# Antibody design against a Bacteroidota cyclic nucleotide-binding protein

Target cyclic nucleotide-binding protein: MEEFINYILKFGNLNKQQTDFLISKAKTLELHKDEYFSEAGKIPRQVGFLLEGVIRFCYYNNKGEEITYSFSEENHFVSDQQKFEAQVVASEYIQAVTDCKLLVFSKKDWAEIGNTIVGWEAIKGLIEKNCLLKTIERETVK

Starting Fv, numbered sequentially along each chain: VH: QVQLVQSGAEVKKPGASVKVSCKAFGYTFTDYDIHWVRQAPGQGLEWVGWIDPDYGYTNYAQKFQGRVTMTRDTSISTAYMELSRLRSDDTAVYYCARESERHQGSAIWGQGTMVTVSS VL: DIQMTQSPSSVSASVGDRVTIACRASESVRKRLNWYQQRPGKAPQLLIYAASRLQSGVPSRFSGSGSGTDFTLTINSLQPEDFATYYCQQDAPLSYTFGGGTKLEIK

In silico complex, binder last:
């Protein structure tokens, strides 16, 4: 929990009431190795923050071959943010590479956070920009 | 107790439609997908489709596209499968099944609904 | 659609025997493979999900293995209640298919 709050505070200021509210909406999820956080063809039900383990992002090409394009580290969000926010079917997979522990939020709770915490959309925007830049950086370096 | 209870057996003529209900008990209905699976007498299992009961999104096996409609009523925790333009080879037991808590595999099955199509 | 081929279609065995049932997918399903047991006149019951993970309440004499296209279900020390038909199933979200089934009969 401290890791999650510390991560959020990199992108904005929150008082104790706001951090307590965030904590009150978080739930713990344990994924076993090879289980999916999100699957292509299904609506993403949750946004997640990875506490322990390794998660990968992948899709299947026209030949049915699996293409992994990114891995998530601990203390980062692991979500198809655009598909989750829009509540439309995902086009890619998010899968546990190891046993994982996450903090998760439902669409309902995530929306309530946005309606309750002043400045949340700005914090969320910076988190999304940071996640995009790290994905591009990993792909270009390797 | 988590369970799925289906509507009773149906006898139909070719060209008619049938609508089978599946009422969920003992869990939050909108948290898990519902699958429909059929089994013709003496035959194996055949997947018909699934529904996400939260948003009503569906996915149907190619064989049933255009003939099957899956719906739900969240106020009574009930899923439905309607199959139209029935043929004699649609005679089968139709099951509803809920995905497991791990969202992999169908862990909770209804008792099945026999649908007989005969002229 | 991904085709699932089971073998054998039937097997006769005695109580206490070890039985292995095979399932082959027409293309890789990685570990998205489930096993079900169906006793005569009953709905199927989930045994194994994600190729090798035991569903809650399933006896440890059942085990699954495999990845990609080739999978096996193993039943160690058959019990009288294990005589049933067994199905594999791939569970990709857009395409679900069952194998043809394997009937396990008492010798």
């Amino acid at each position: 929990m401290e890791e999650f709050i510390n991560y959020i505070l990199k992108f904005g200021n929150l008082n104790k009431q706001q951090t307590d509210f965030l904590i009150s909406k978080a739930k713990t999820l344990e994924l076993h190795k090879d289980e999916y956080f999100s699957e292509a063809g299904k609506i993403p039900r949750q946004v997640g923050f990875l506490l322990e383990g390794v998660i990968r992002f992948c899709y299947y090409n026209n030949k049915g071959e699996e293409i992994t394009y990114s891995f998530s580290e601990e203390n980062h969000f692991v979500s198809d943010q655009q598909k989750f926010e829009a509540q439309v079917v995902a086009s890619e997979y998010i899968q546990a590479v190891t046993d994982c522990k996450l903090l998760v939020f439902s669409k309902k709770d995530w929306a309530e956070i946005g309606n309750t915490i002043v400045g949340w959309e700005a914090i969320k925007g910076l988190i999304e920009k940071n996640c995009l830049l790290k994905t591009i950086e990993r792909e270009t370096v390797k | 107790q988590v369970q799925l209870v289906q509507s009773g057996a149906e006898v139909k003529k070719p060209g008619a439609s049938v609508k089978v209900s599946c009422k969920a008990f003992g869990y939050t209905f909108t948290d898990y997908d519902i699958h429909w699976v059929r089994q013709a007498p003496g035959q194996g299992l055949e997947w018909v489709g699934w529904i996400d009961p939260d948003y009503g999104y569906t996915n149907y096996a190619q064989k049933f596209q255009g003939r099957v409609t899956m719906t739900r009523d969240t106020s009574i925790s009930t899923a439905y499968m309607e199959l139209s333009r029935l043929r004699s080879d649609d005679t089968a037991v139709y099951y509803c099944a809920r995905e497991s808590e791990r969202h992999q595999g169908s862990a909770i099955w209804g008792q099945g609904t026999m649908v007989t199509v005969s002229s | 659609d991904i085709q699932m081929t089971q073998s054998p279609s039937s097997v006769s065995a005695s109580v206490g025997d070890r039985v292995t049932i095979a399932c082959r997918a027409s293309e890789s399903v990685r570990k998205r493979l489930n096993w079900y047991q169906q006793r005569p006149g009953k709905a199927p019951q989930l045994l194994i999900y994600a190729a090798s993970r035991l569903q809650s309440g399933v006896p440890s004499r059942f085990s699954g293995s495999g990845s990609g296209t080739d999978f096996t279900l193993t039943i160690n020390s058959l019990q009288p209640e294990d005589f049933a038909t067994y199905y594999c199933q791939q569970d990709a979200p857009l395409s679900y298919t069952f194998g043809g089934g394997t009937k396990l009969e008492i010798k």

All structures and binding outcomes were predicted, with no experimental measurements behind them.

## Step 1

Heavy-chain D to R at position 31, D to P at 52 and Y to H at 55, with light-chain R to K at 30, yielded a looser predicted binder. Heavy-chain D52 had formed a salt bridge with target R45, which the new R31 may have repelled. No reliable pose emerged to confirm this.

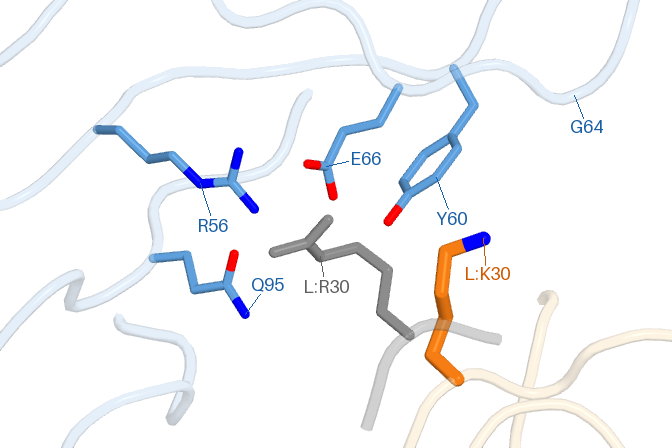
Light-chain R (gray) to K (orange) at position 30, with target R56, Y60 and E66 (blue). In every panel, a dashed line is a polar contact in that particular model; the text goes by what most predictions agree on, which may be fewer bonds.

## Step 2

After heavy-chain D to N at position 52 and Y to E at 55, with light-chain R to P at 30 and L to S at 94, the antibody was predicted to bind tighter and became the baseline. Heavy-chain N52 gave up the bridge to target R45, but E55 gained one to target K107. Light-chain P30 packed against target Y60, abandoning attraction to E66 but possibly relieving repulsion from R56.

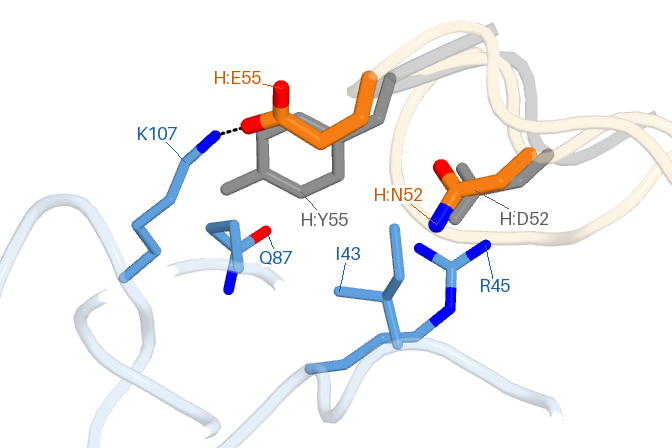
Heavy-chain Y to E at position 55 and D to N at 52, with target I43, R45, Q87 and K107.

## Step 3

Carrying heavy-chain Y to G at position 32 and Q to M at 104, with light-chain R to H at 53 and P to M at 93, the modelled antibody bound far worse than the baseline. It could not be placed reliably. Light-chain R53 had contacted target H32, K33 and D99, probably too much for a shorter, mostly neutral histidine to replace.

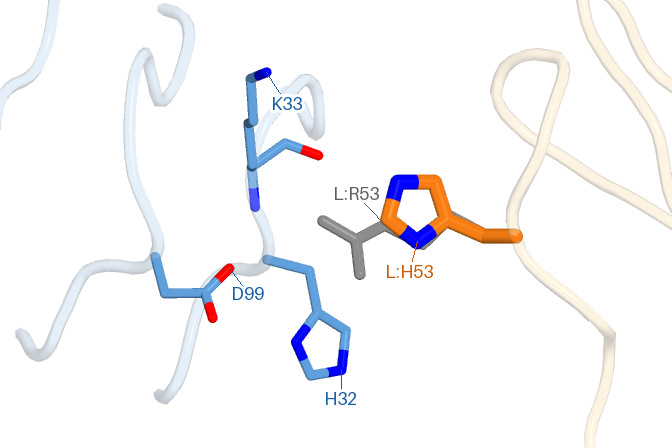
Light-chain R to H at position 53, overlaid on the earlier pose, with target H32, K33 and D99.

## Step 4

Once heavy-chain E to A at position 55, H to G at 103 and Q to R at 104 were introduced, the antibody became a tighter predicted binder and the new baseline. Heavy-chain R104 replaced light-chain R32 as the partner of target E39. Heavy-chain A55 lost the bridge to target K107, suggesting that this pairing was dispensable.

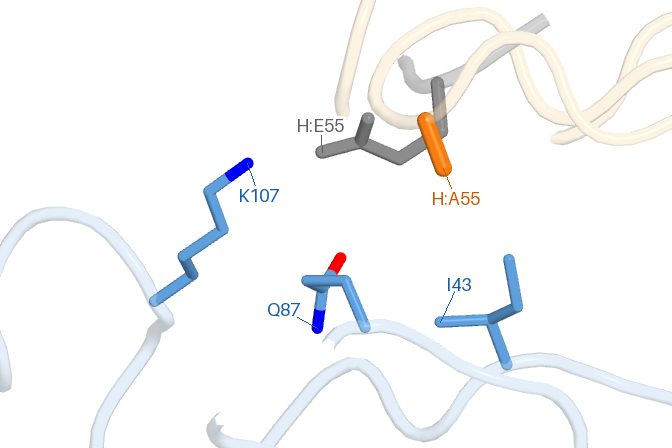
Heavy-chain E to A at position 55, with target I43, Q87 and K107.

## Step 5

In the variant with heavy-chain D to A at position 33, E to D at 99 and R to Y at 104, plus light-chain Y to F at 96, predicted recognition was far poorer. The three heavy-chain residues had bridged to target K42, R45 and E39. Removing or shortening their charged side chains plausibly broke that network, though the pose was uncertain.

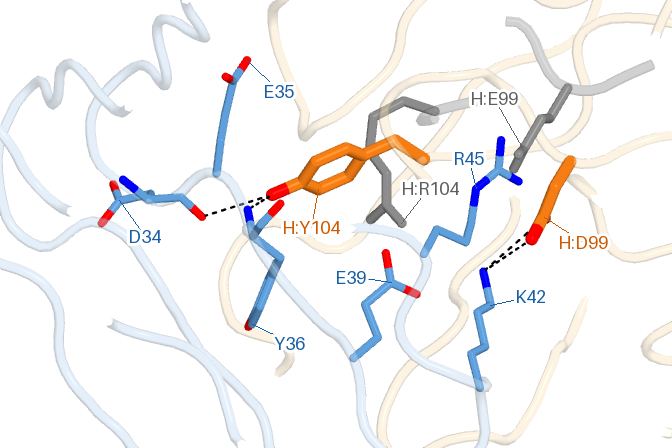
Heavy-chain R to Y at position 104 and E to D at 99, with target E39 and K42.

## Step 6

With heavy-chain D to T at position 33, N to L at 52 and R to Y at 102, recognition was expected to deteriorate sharply. No dependable structure resulted. Neutral replacements could not keep the salt bridges from heavy-chain D33 to target K42 and R45, or from heavy-chain R102 to target E35.

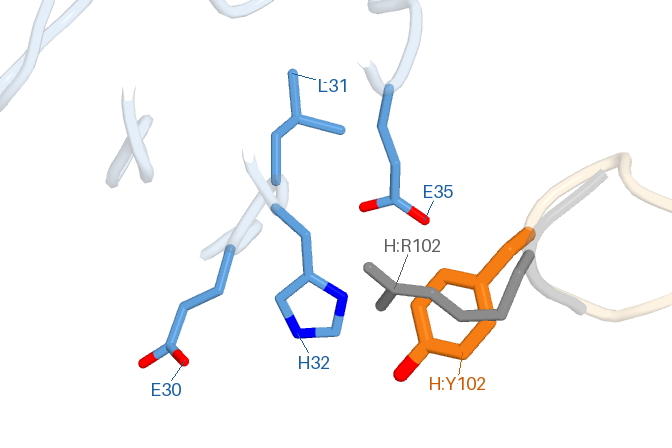
Heavy-chain R to Y at position 102, overlaid on the earlier pose, with target E30 and E35.

## Step 7

Heavy-chain A to Q at position 55, with light-chain P to R at 30, R to Y at 53 and S to N at 94, yielded a far looser predicted binder. Of these residues, only light-chain R53 had made substantial contact, against target H32. Without a trustworthy pose, the cause remained unclear.

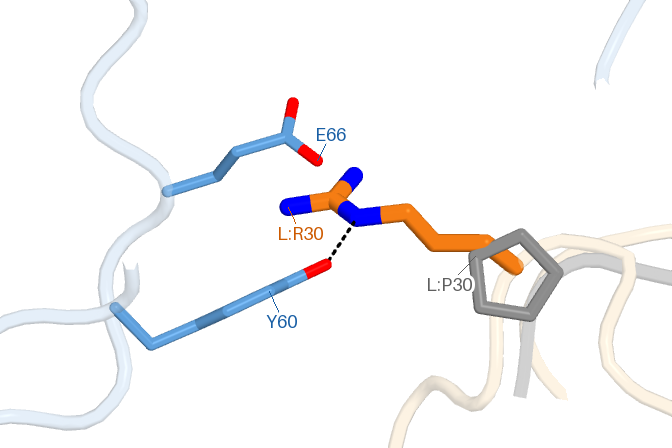
Light-chain P to R at position 30, with target Y60 and E66.

## Step 8

After heavy-chain Y to P at position 32, D to N at 54 and Y to E at 57, with light-chain P to G at 93, predicted binding was much looser. The pose shifted. Heavy-chain N54 lost the bridge to target K107, while heavy-chain E57 traded packing against target V89 for a bridge to R45, apparently insufficient compensation.

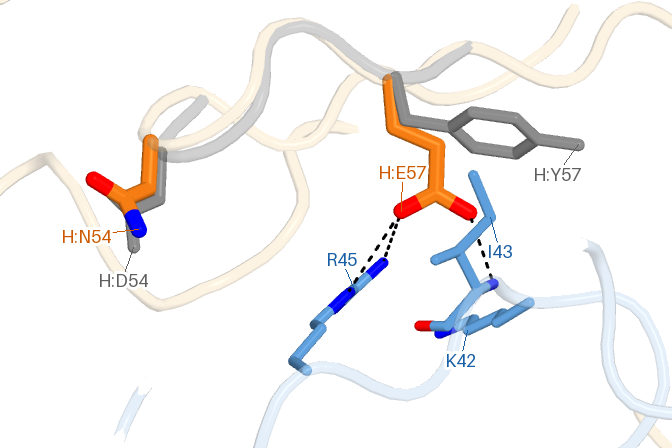
Heavy-chain Y to E at position 57 and D to N at 54, the old binder overlaid on the new pose, with target K42, I43 and R45.

## Step 9

Carrying heavy-chain Y to I at position 32 and D to A at 33, with light-chain R to Y at 53, the modelled antibody bound far worse. Its placement was unresolved, but losing heavy-chain D33 again probably deprived target K42 and R45 of a shared acidic partner.

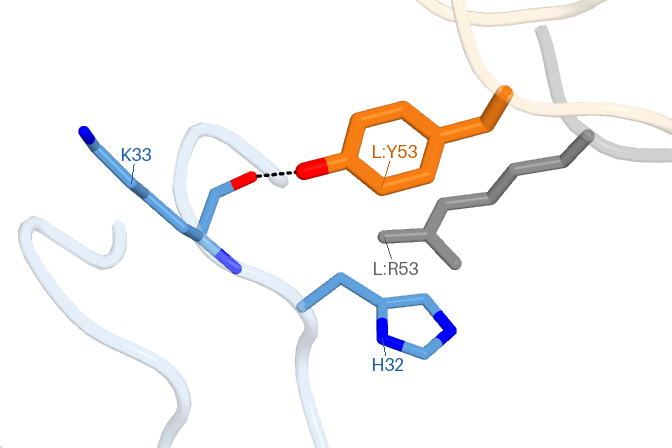
Light-chain R to Y at position 53, with target H32 and K33.

## Step 10

Once heavy-chain A to E at position 55, T to P at 58, S to G at 100 and S to L at 106 were introduced, the antibody became a weaker predicted binder. Heavy-chain E55 regained target K107, while heavy-chain R104 lost target E39. The other mutated residues made no lasting contact and may have altered loop shape.

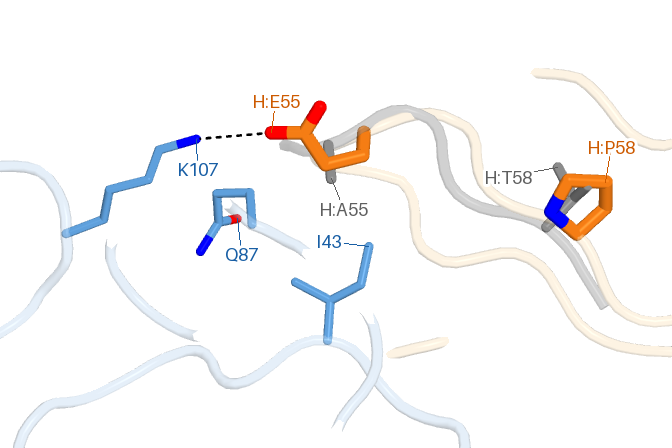
Heavy-chain A to E at position 55 and T to P at 58, with target I43, Q87 and K107.

## Step 11

In the variant with heavy-chain Y to P at position 32 and N to D at 52, plus light-chain R to Y at 53 and P to G at 93, predicted recognition was far poorer. No convincing pose emerged. Light-chain R53 had rested against target H32, and light-chain P93 against target E39 and K42; both patches may have suffered.

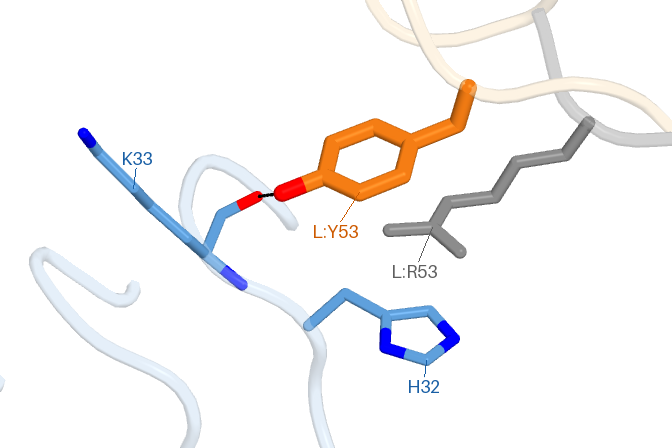
Light-chain R to Y at position 53, with target H32 and K33.

## Step 12

With heavy-chain D to G at position 54, Y to D at 57 and R to P at 104, recognition was expected to deteriorate greatly. Bridges to target K107 and E39 disappeared. Heavy-chain D57 reached target I43 but not V89, suggesting that this hydrophobic pair suited an aromatic ring better.

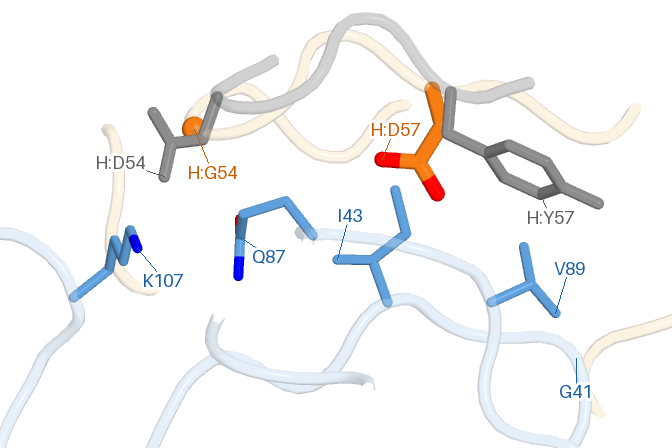
Heavy-chain Y to D at position 57 and D to G at 54, with target I43, V89 and K107.

## Step 13

Heavy-chain Y to Q at position 32, N to Y at 52, D to S at 54 and R to H at 104 yielded a much looser predicted binder. The pose was unreliable, but the bridges to target K107 and E39 were probably lost again, and the bulky tyrosine may have crowded target R45.

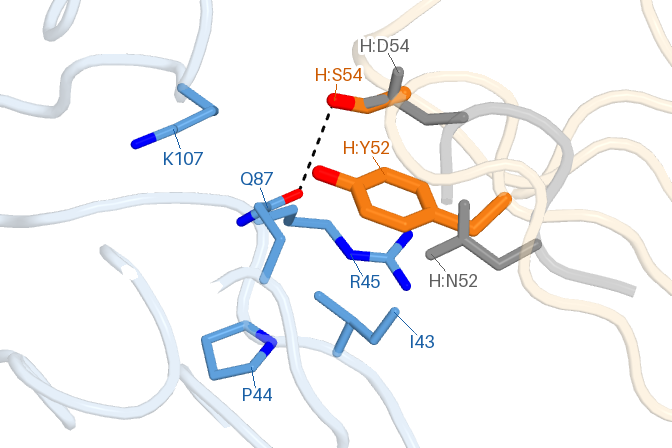
Heavy-chain N to Y at position 52 and D to S at 54, with target I43, R45 and K107.

## Step 14

After heavy-chain E to D at position 101 and S to L at 106, with light-chain A to M at 92 and P to N at 93, the antibody was predicted to bind tighter and became the baseline. Light-chain M92 packed against target Y60 and Y93, where alanine had made no lasting contact. Light-chain N93 exchanged proline's packing for hydrogen bonds to target Y93. These contacts plausibly helped, although heavy-chain R104 also switched from target E39 to E35.

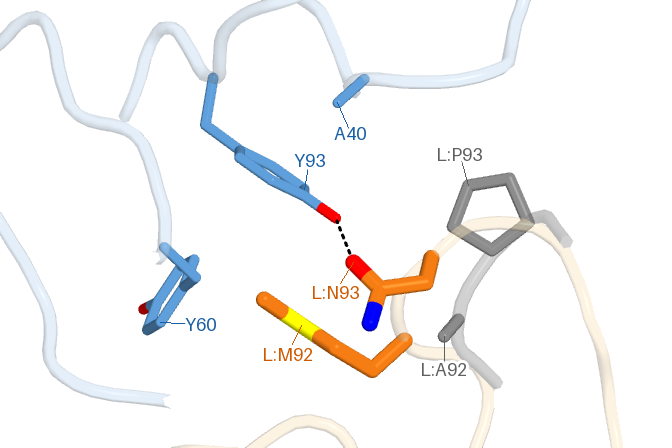
Light-chain P to N at position 93 and A to M at 92, the old binder overlaid on the new pose, with target Y60 and Y93.

## Final design

The best design combined steps 2, 4 and 14 and was predicted to bind far better than the start, with moderate confidence in its interface.

Sequence: VH: QVQLVQSGAEVKKPGASVKVSCKAFGYTFTDYDIHWVRQAPGQGLEWVGWINPDAGYTNYAQKFQGRVTMTRDTSISTAYMELSRLRSDDTAVYYCARESDRGRGLAIWGQGTMVTVSS VL: DIQMTQSPSSVSASVGDRVTIACRASESVPKRLNWYQQRPGKAPQLLIYAASRLQSGVPSRFSGSGSGTDFTLTINSLQPEDFATYYCQQDMNSSYTFGGGTKLEIK

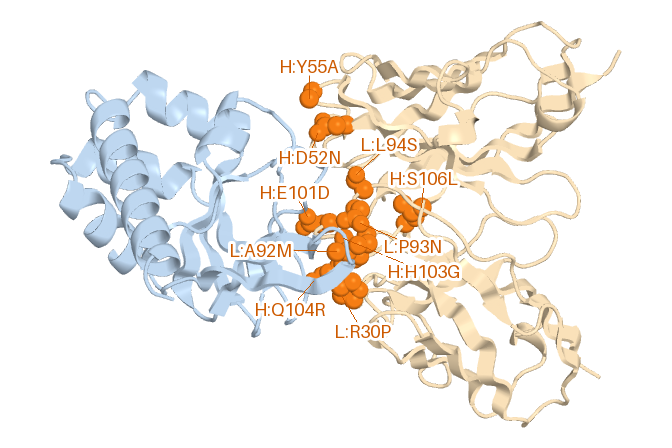
The final complex, with the target pale blue, the binder pale orange and mutated side chains as orange spheres.

## What the predictions favored

The predictions favored complementary charges: heavy-chain acids at 33 facing target K42 and R45, at 99 facing K42 and at 54 facing K107, plus arginines at heavy-chain 104 and light-chain 32 facing target E35 and E39. They also favored aromatic heavy-chain W50 and Y57 against target K42, I43 and V89, and a hydrophobic side chain at light-chain 92 beside a hydrogen-bonding one at 93, both meeting target Y93.

The changes to avoid were replacements of heavy-chain Y32, D33, D54, Y57 or R104, or light-chain R53. Each always accompanied much weaker predicted binding, although no mutation was tested alone and the faint contact of heavy-chain Y32 with target R45 did not explain its apparent importance.